# Reading a nanobody interface on divalent cation tolerance protein

The target is divalent cation tolerance protein, or possibly one domain of it, and the binder is a 122-residue nanobody (VHH). Every structure and binding verdict here comes from computed models of the interface, and none from measurement.

Target sequence: MFSICYVTTPTMIVASTLSKILVQNRRVAACVNIVPSVTSVYEWEGELKEDTECLMIIKTQTSRVKDIIELVKANHPYDCPEIISMPMGEGYVPYLDWISQKTGSRIG

Starting nanobody: QVQLQESGGGLVQAGGSLRLSCAASGNIFGIIYMGWYRQAPGKERELVAGITRGGDIIYADSVKGRFTISRDNAKNTVYLQMNSLKPEDTAVYYCAVLDKTGTYPRTVNEYWGQGTQVTVSS

This is the structural model for those sequences.
């Protein structure tokens, strides 16, 4: 089972730092794509906000998603960061196998 | 509003050591990241080392095992101990600090030091 996680960050420094932690240090993600500029539109205290953020698109095994949530929460500047996931559907099998290899096998 | 004071750069022979410091002062709300970056002439600025609020540390592959980042939270200061220096480490070294702005909206204050020159002669 494989998952894509979305995490938004206020700057590229945050996105790059989290990506290196997830992929290299902790090996809980196989790859992170960083979209350098997205517009986040939401209401806050009665005002419409439009913020420029980065979007991290994280590819991993579903069993590692909880580890990603904990690591992002501990290292993200927001008190309540956007950390959401969705299950992957069908994928190119050699790439999915590579995700498993890079994130290790977890039974759970 | 936040000032970064960098120190510790200079000229050193290959194989030598230097220790960089960067102290943040002023209206600090909550530092979430401190890091060191470097830029050699004709090259892009690159990460050297960073440390997060959560205690995770990152290094560029080229400096692993030779450089050590650390911080003193009471003094809002980050350090870079640079050992076994090589001529290719020659660059201007910059401190970067990310400070909170609040819970919402989604923003952070990004501060950069003026840079300190490190020159490693062969």
């Amino acid at each position: 089972m494989f998952s894509i996680c979305y995490v938004t960050t206020p700057t590229m420094i945050v996105a790059s730092t989290l990506s290196k932690i997830l992929v290299q240090n902790r090996r809980v993600a196989a790859c992170v794509n960083i979209v350098p500029s997205v517009t986040s539109v939401y209401e806050w205290e009665g005002e419409l906000k439009e913020d420029t953020e980065c979007l991290m698109i994280i590819k991993t095994q579903t069993s590692r998603v909880k580890d990603i949530i904990e690591l992002v929460k501990a290292n993200h500047p927001y008190d309540c960061p956007e950390i959401i996931s969705m299950p992957m559907g069908e994928g190119y099998v050699p790439y999915l196998d590579w995700i498993s290899q890079k994130t290790g096998s977890r039974i759970g | 509003q936040v000032q970064l004071q960098e120190s510790g750069g200079g000229l050193v022979q290959a194989g030598g050591s230097l220790r960089l410091s960067c102290a943040a002062s002023g209206n600090i709300f909550g530092i979430i990241y401190m890091g060191w970056y470097r830029q050699a002439p004709g090259k892009e600025r690159e990460l050297v080392a960073g440390i997060t609020r959560g205690g995770d540390i990152i290094y560029a592959d080229s400096v692993k095992g030779r450089f050590t980042i650390s911080r003193d939270n009471a003094k809002n200061t980050v350090y870079l101990q640079m050992n076994s220096l090589k001529p290719e480490d020659t660059a201007v070294y910059y401190c970067a600090v990310l400070d909170k702005t609040g819970t919402y909206p989604r923003t952070v204050n990004e501060y950069w030091g003026q840079g300190t020159q490190v020159t490693v002669s062969s």

Residues are numbered sequentially along each chain, without an antibody numbering scheme.

In the starting model, the nanobody's CDR1 rests on target I13, T17 and P77. CDR2 lies along a helical surface that includes target K20, I21, R26 and N75, with framework residues L47 and D61 alongside. CDR3 reaches the target's strands at Y42, W44 and E53, and its loops at P10, Y78 and D79.

Each round makes one substitution in the baseline, meaning the best design so far, and is judged against it.

## Round 1: Y59->F

Binder Y59, in CDR2, only grazes target Q24. Replacing it with phenylalanine is predicted to be neutral, so the baseline stays. F59 brushes Q24 just as lightly, which suggests that the tyrosine hydroxyl does little at this interface.

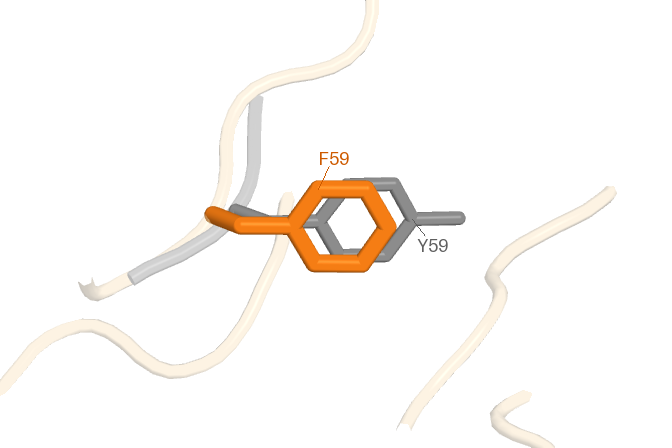
Y59->F, with the old side chain gray and the new one orange; target residues, blue in these close-ups, are too distant to be drawn here. Here and below, any dashes link polar atoms that lie close in one sampled model; a bond that most other predictions lack is treated as absent in the text.

## Round 2: T103->E

Binder T103, in CDR3, makes marginal contact with target D79. With glutamate here, computed binding holds level and the baseline is unchanged. E103 has no consistent partner on the target. Two neighboring acids could repel, but this flexible side chain can probably point away.

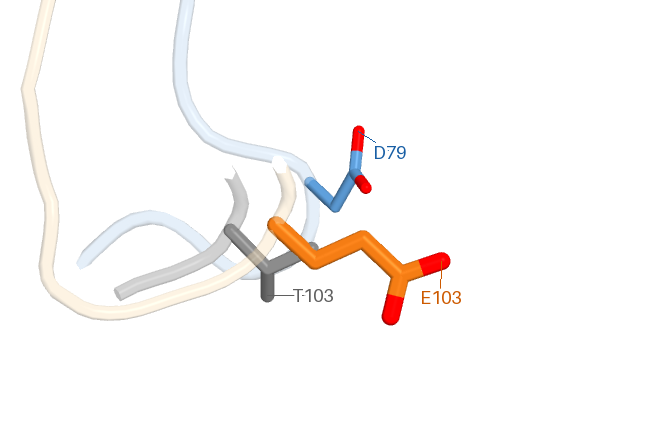
T103->E, shown with target D79.

## Round 3: G54->I

Binder G54, in CDR2, sits just within reach of target A74 and N75. The predicted effect of isoleucine is negative, and glycine stays.

I54 packs against both residues, and binder R53 gains a hydrogen bond to the backbone of target A74. However, two hydrogen bonds disappear: binder D56 to target N75, and the backbone bond of binder R106 to target Y78. The branched side chain may displace a closely fitted loop, costing more than its packing returns.

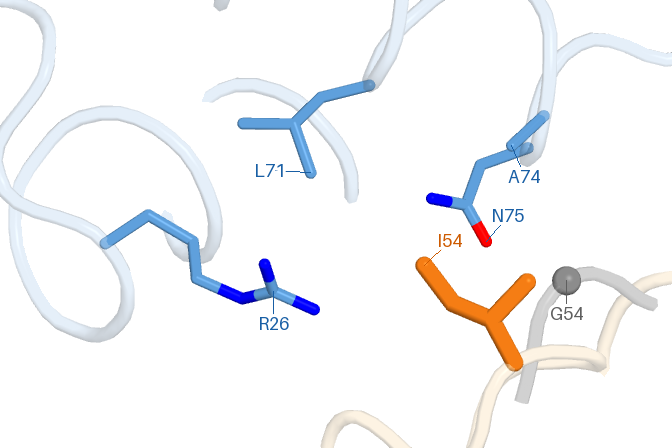
G54->I beside target R26, L71, A74 and N75.

## Round 4: Y104->L

Binder Y104, in CDR3, lies against target W44. Swapping it for leucine leaves computed binding about where it was, and the swap is not kept. L104 finds no stable contact, while neighboring binder P105 now packs on target Y42. Either that compensates, or the aromatic contact is worth little.

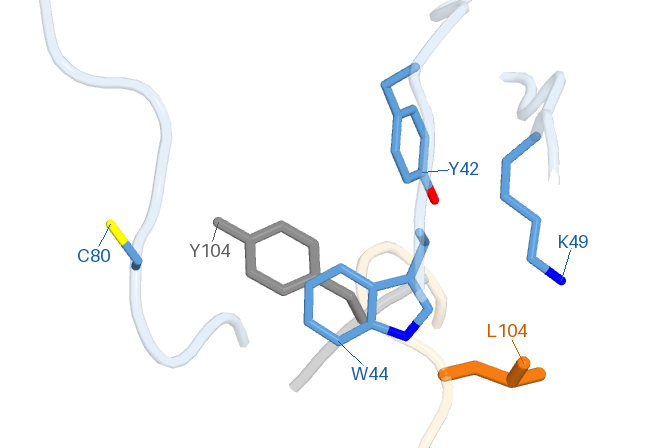
Y104->L with target Y42, W44, K49 and C80.

## Round 5: D56->Y

Binder D56, in CDR2, forms a salt bridge with target R26, hydrogen-bonds to N75 and packs against I21. Computed binding goes down with tyrosine, so the baseline stands.

Y56 touches target I21, R26, L71 and N75 and hydrogen-bonds to R26. The salt bridge and the bond to N75 are gone, and binder T52 no longer packs on N75. A plausible reading is that the large ring crowds CDR2's fit around N75.

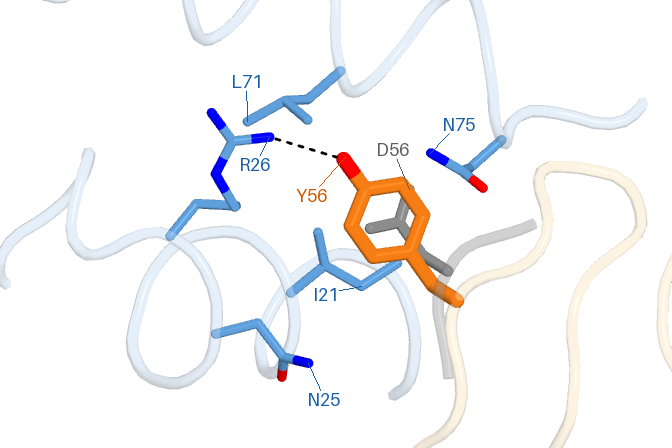
D56->Y among target I21, N25, R26, L71 and N75.

## Round 6: I57->V

Binder I57, in CDR2, hydrogen-bonds to target N25 through its backbone. Shortening it to valine is predicted to be neutral and is not carried forward. The bond survives, as expected for one that needs no side chain. Binder E110 and W112 lose their packing on target I13 without evident cost.

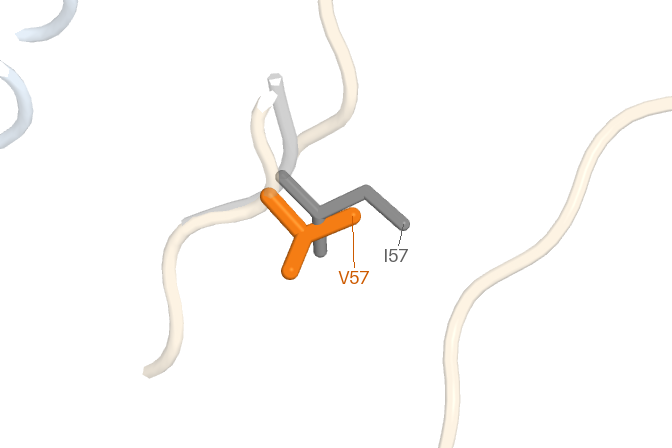
I57->V, with no target residue near enough to be drawn.

## Round 7: I58->R

Binder I58, in CDR2, packs against target T17 and K20. Arginine is predicted to be strongly deleterious, and isoleucine remains.

The variant yields no reliable pose, so its contacts cannot be read. A long, positive side chain is probably a poor match for a close-packed site beside the target's own positive K20.

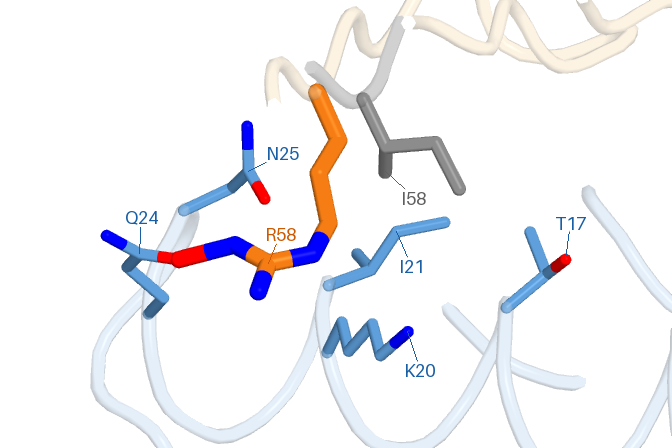
I58->R with target T17, K20, I21, Q24 and N25.

## Round 8: T52->N

Binder T52, in CDR2, both hydrogen-bonds to target N75 and packs against it. With asparagine, computed binding falls sharply, and the baseline is retained.

N52 keeps a hydrogen bond to N75 but loses the packing. Threonine's compact, methyl-bearing shape seems to matter along with its polarity, although one lost contact hardly explains so large a drop.

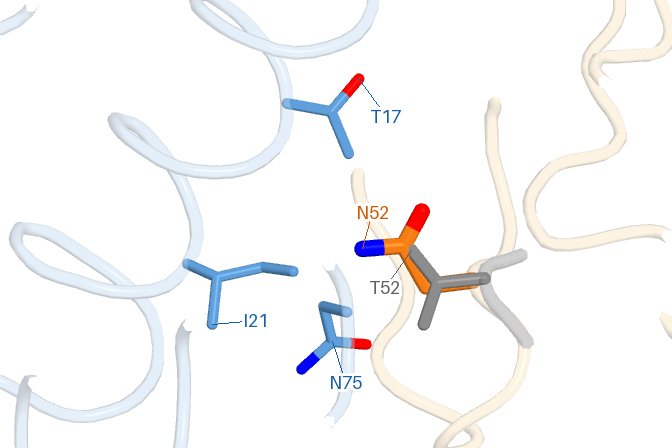
T52->N near target T17, I21 and N75.

## Round 9: R53->A

Binder R53, in CDR2, donates a hydrogen bond to the backbone of target H76. Trimming it to alanine has no clear predicted effect, so arginine stays. A53 makes no lasting contact. The lost bond may be worth little because water can satisfy the same groups.

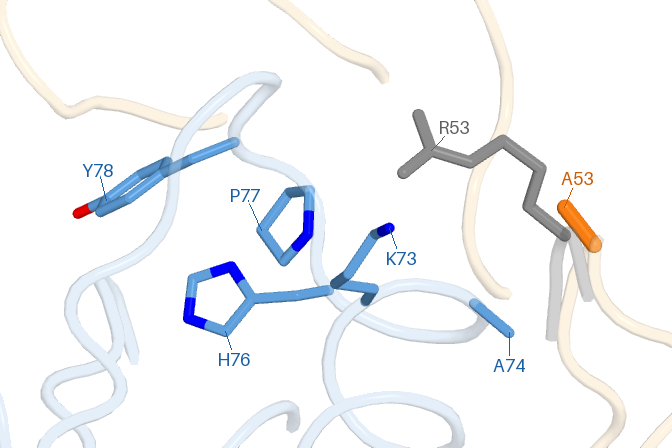
R53->A alongside target K73, A74, H76, P77 and Y78.

## Round 10: Y33->N

Binder Y33, in CDR1, rests on target I13 and T17. The predicted effect of asparagine is strongly negative, and the substitution is dropped.

The model no longer settles on a trustworthy pose. A small polar amide probably cannot cover this partly hydrophobic helical surface as a ring does.

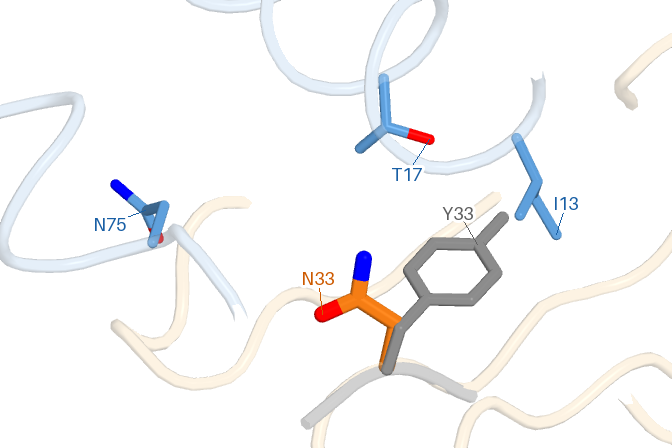
Y33->N with target I13, T17 and N75.

## Round 11: D56->G

The baseline still has binder D56, touching target I21, R26 and N75. Removing its side chain is predicted to be neutral, and the baseline does not change.

G56 hydrogen-bonds to target N75 through its backbone. Elsewhere, binder Y104 gains packing on target D51, and binder W112 loses target I13. The salt bridge to R26 thus appears dispensable, so the penalty in round 5 more likely reflects bulk or the lost bond to N75.

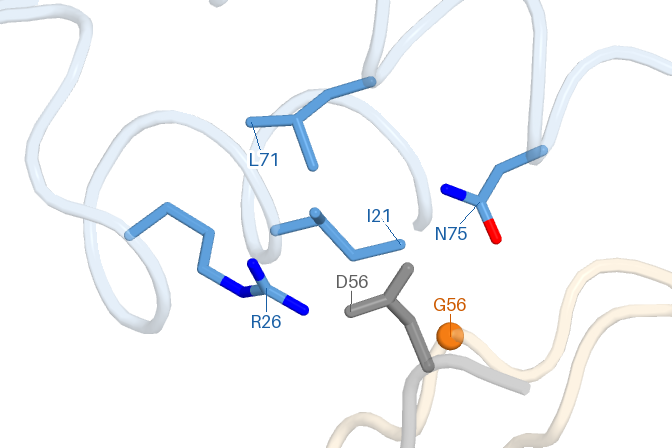
D56->G beside target I21, R26, L71 and N75.

## Round 12: T103->P

Binder T103, with its faint contact to target D79, now becomes proline. This is predicted to be deleterious, and threonine is retained.

P103 has no steady target contact. Binder R106 loses its backbone hydrogen bond to target Y78, and binder W112 comes off target I13. Since glutamate is tolerated here without any contact, the likely cause is proline's rigid backbone reshaping CDR3.

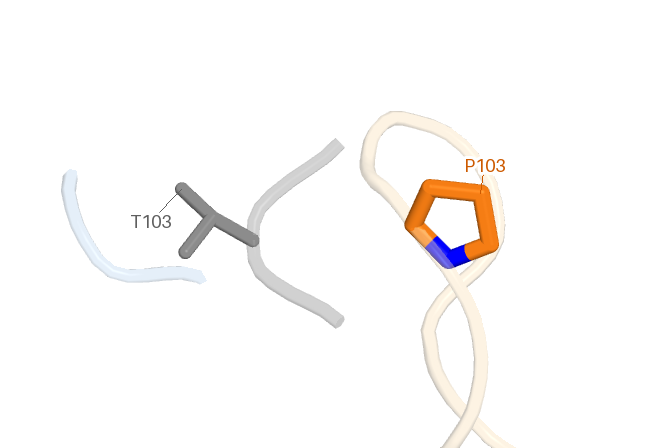
T103->P, with the old binder laid onto the new pose and no target residue close enough to be drawn.

## Round 13: I58->V

Binder I58, packed on target T17 and K20, is shortened by one carbon to valine. Computed binding goes up, and this design becomes the baseline.

V58 keeps both contacts and adds target I21. The smaller side chain may let CDR2 settle closer to the helix. Together with round 7, this points to a snug site suited to a compact hydrophobic residue.

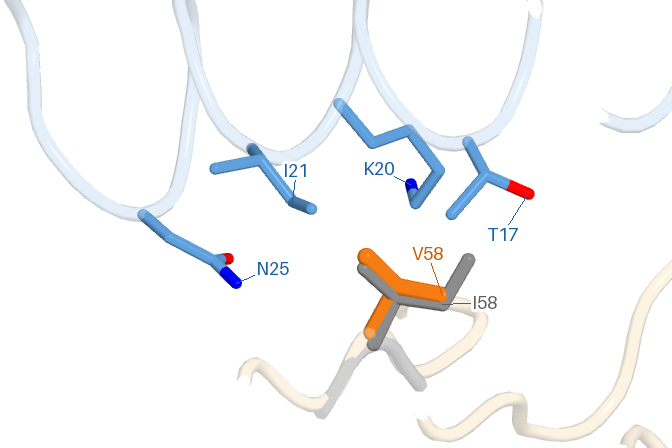
I58->V against target T17, K20, I21 and N25.

## Round 14: Y33->D

Binder Y33, the ring on target I13 and T17, is replaced by aspartate. Computed binding drops steeply, so tyrosine stays.

D33 only skims target V14 and N75, and binder L98 loses its packing on target I13. Binder R53 picks up target N75, the P77 backbone and a salt bridge with D79, but these do not make up the loss. As with asparagine, a short polar residue seems unable to replace the ring's packing.

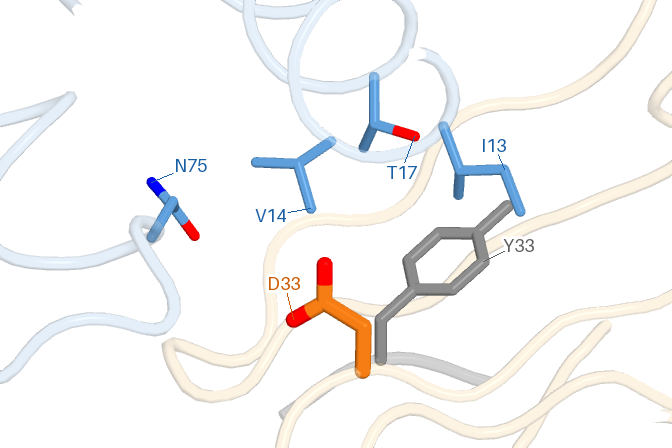
Y33->D with target I13, V14, T17 and N75.

## Round 15: I32->V

Binder I32, in CDR1, packs against target P77. The predicted effect of valine is positive, and V32 joins V58 in the baseline. It packs on the same proline, so the contacts do not explain the gain. A smaller side chain may simply fit more easily.

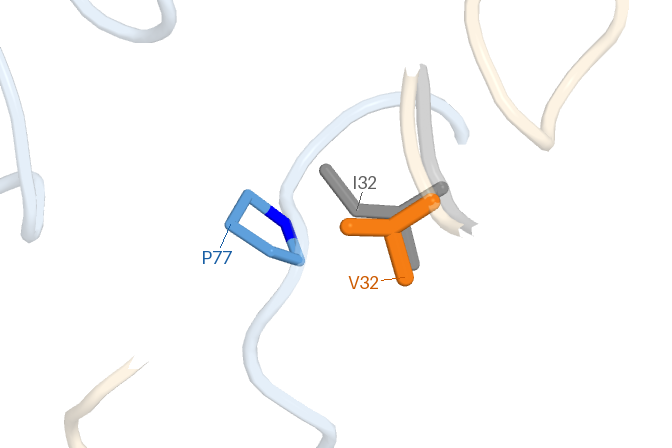
I32->V next to target P77.

## Round 16: Y104->R

In the current baseline, binder Y104 hydrogen-bonds to target Y42 and D51 and packs on W44, K49 and D51. Arginine is predicted to be beneficial and is carried forward.

R104 gives up those interactions for a salt bridge with target D51, despite lying near the like charge of K49. Binder P105 gains packing on target Y42, binder R106 packs on target E53, and binder R53 bonds to the target's P77 backbone. The neutral leucine variant also gained the P105 contact, which makes the charge pair the likelier source of the benefit, though that comparison used an earlier baseline.

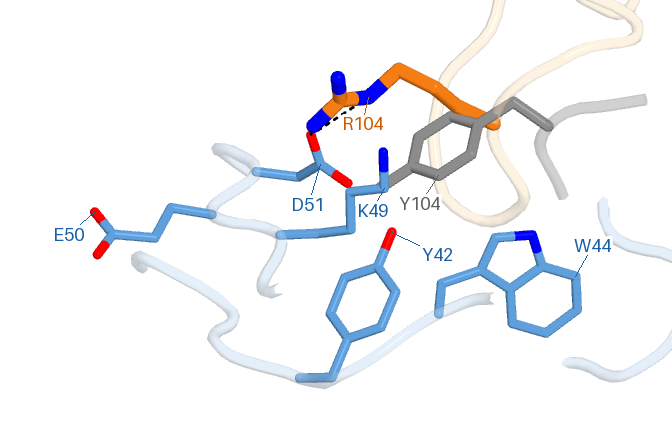
Y104->R among target Y42, W44, K49, E50 and D51.

## Round 17: Y33->W

Binder Y33, still on target I13 and T17, is enlarged to tryptophan. The substitution is predicted to be neutral, and the baseline keeps tyrosine.

W33 preserves both packing contacts and adds a hydrogen bond to target T17, while binder R53 gains packing on target H76. These extras bring no clear benefit. Across the variants at this position, what seems to count is a large ring covering the helix.

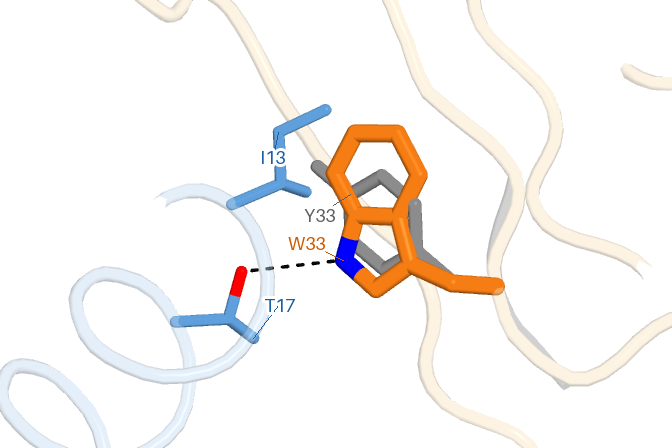
Y33->W over target I13 and T17.

## The final design

The best design is the baseline from round 16, carrying I32->V, I58->V and Y104->R. Its computed binding is far better than that of the start, and its interface is modelled with confidence.

Final nanobody: QVQLQESGGGLVQAGGSLRLSCAASGNIFGIVYMGWYRQAPGKERELVAGITRGGDIVYADSVKGRFTISRDNAKNTVYLQMNSLKPEDTAVYYCAVLDKTGTRPRTVNEYWGQGTQVTVSS

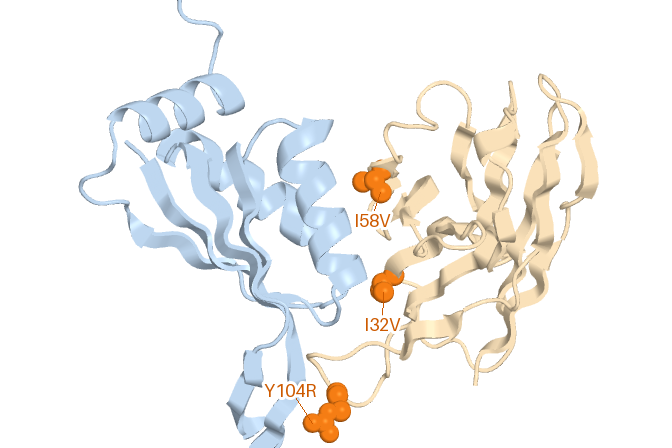
The final complex, with the target pale blue, the binder pale orange and the side chains that differ from the start as orange spheres.

## What this target wants from a binder

The predictions favor close, well-sized packing on the target's helices. Binder position 33 prefers an aromatic ring over target I13 and T17, position 58 a compact hydrophobic residue against T17, K20 and I21, and position 52 a threonine that both bonds to and packs on N75. These positions show the largest predicted losses and appear to carry the interface. Valine is also favored at binder position 32, against target P77.

On the strand side, the models favor arginine at binder position 104, paired with target D51. Nearby, binder R106 forms salt bridges with target E53 and E82 in the final model, though no substitution tests it directly. Its backbone bond to target Y78 is lost in two deleterious variants and looks worth preserving. Binder positions 53, 57 and 59 tolerate the changes tried.

The predictions argue against short polar residues at binder position 33, asparagine at 52, arginine at 58, bulky side chains at 54 or 56, and proline at 103. New contacts alone do not ensure better computed binding, so a substitution is best judged by what happens to the surrounding interface as well.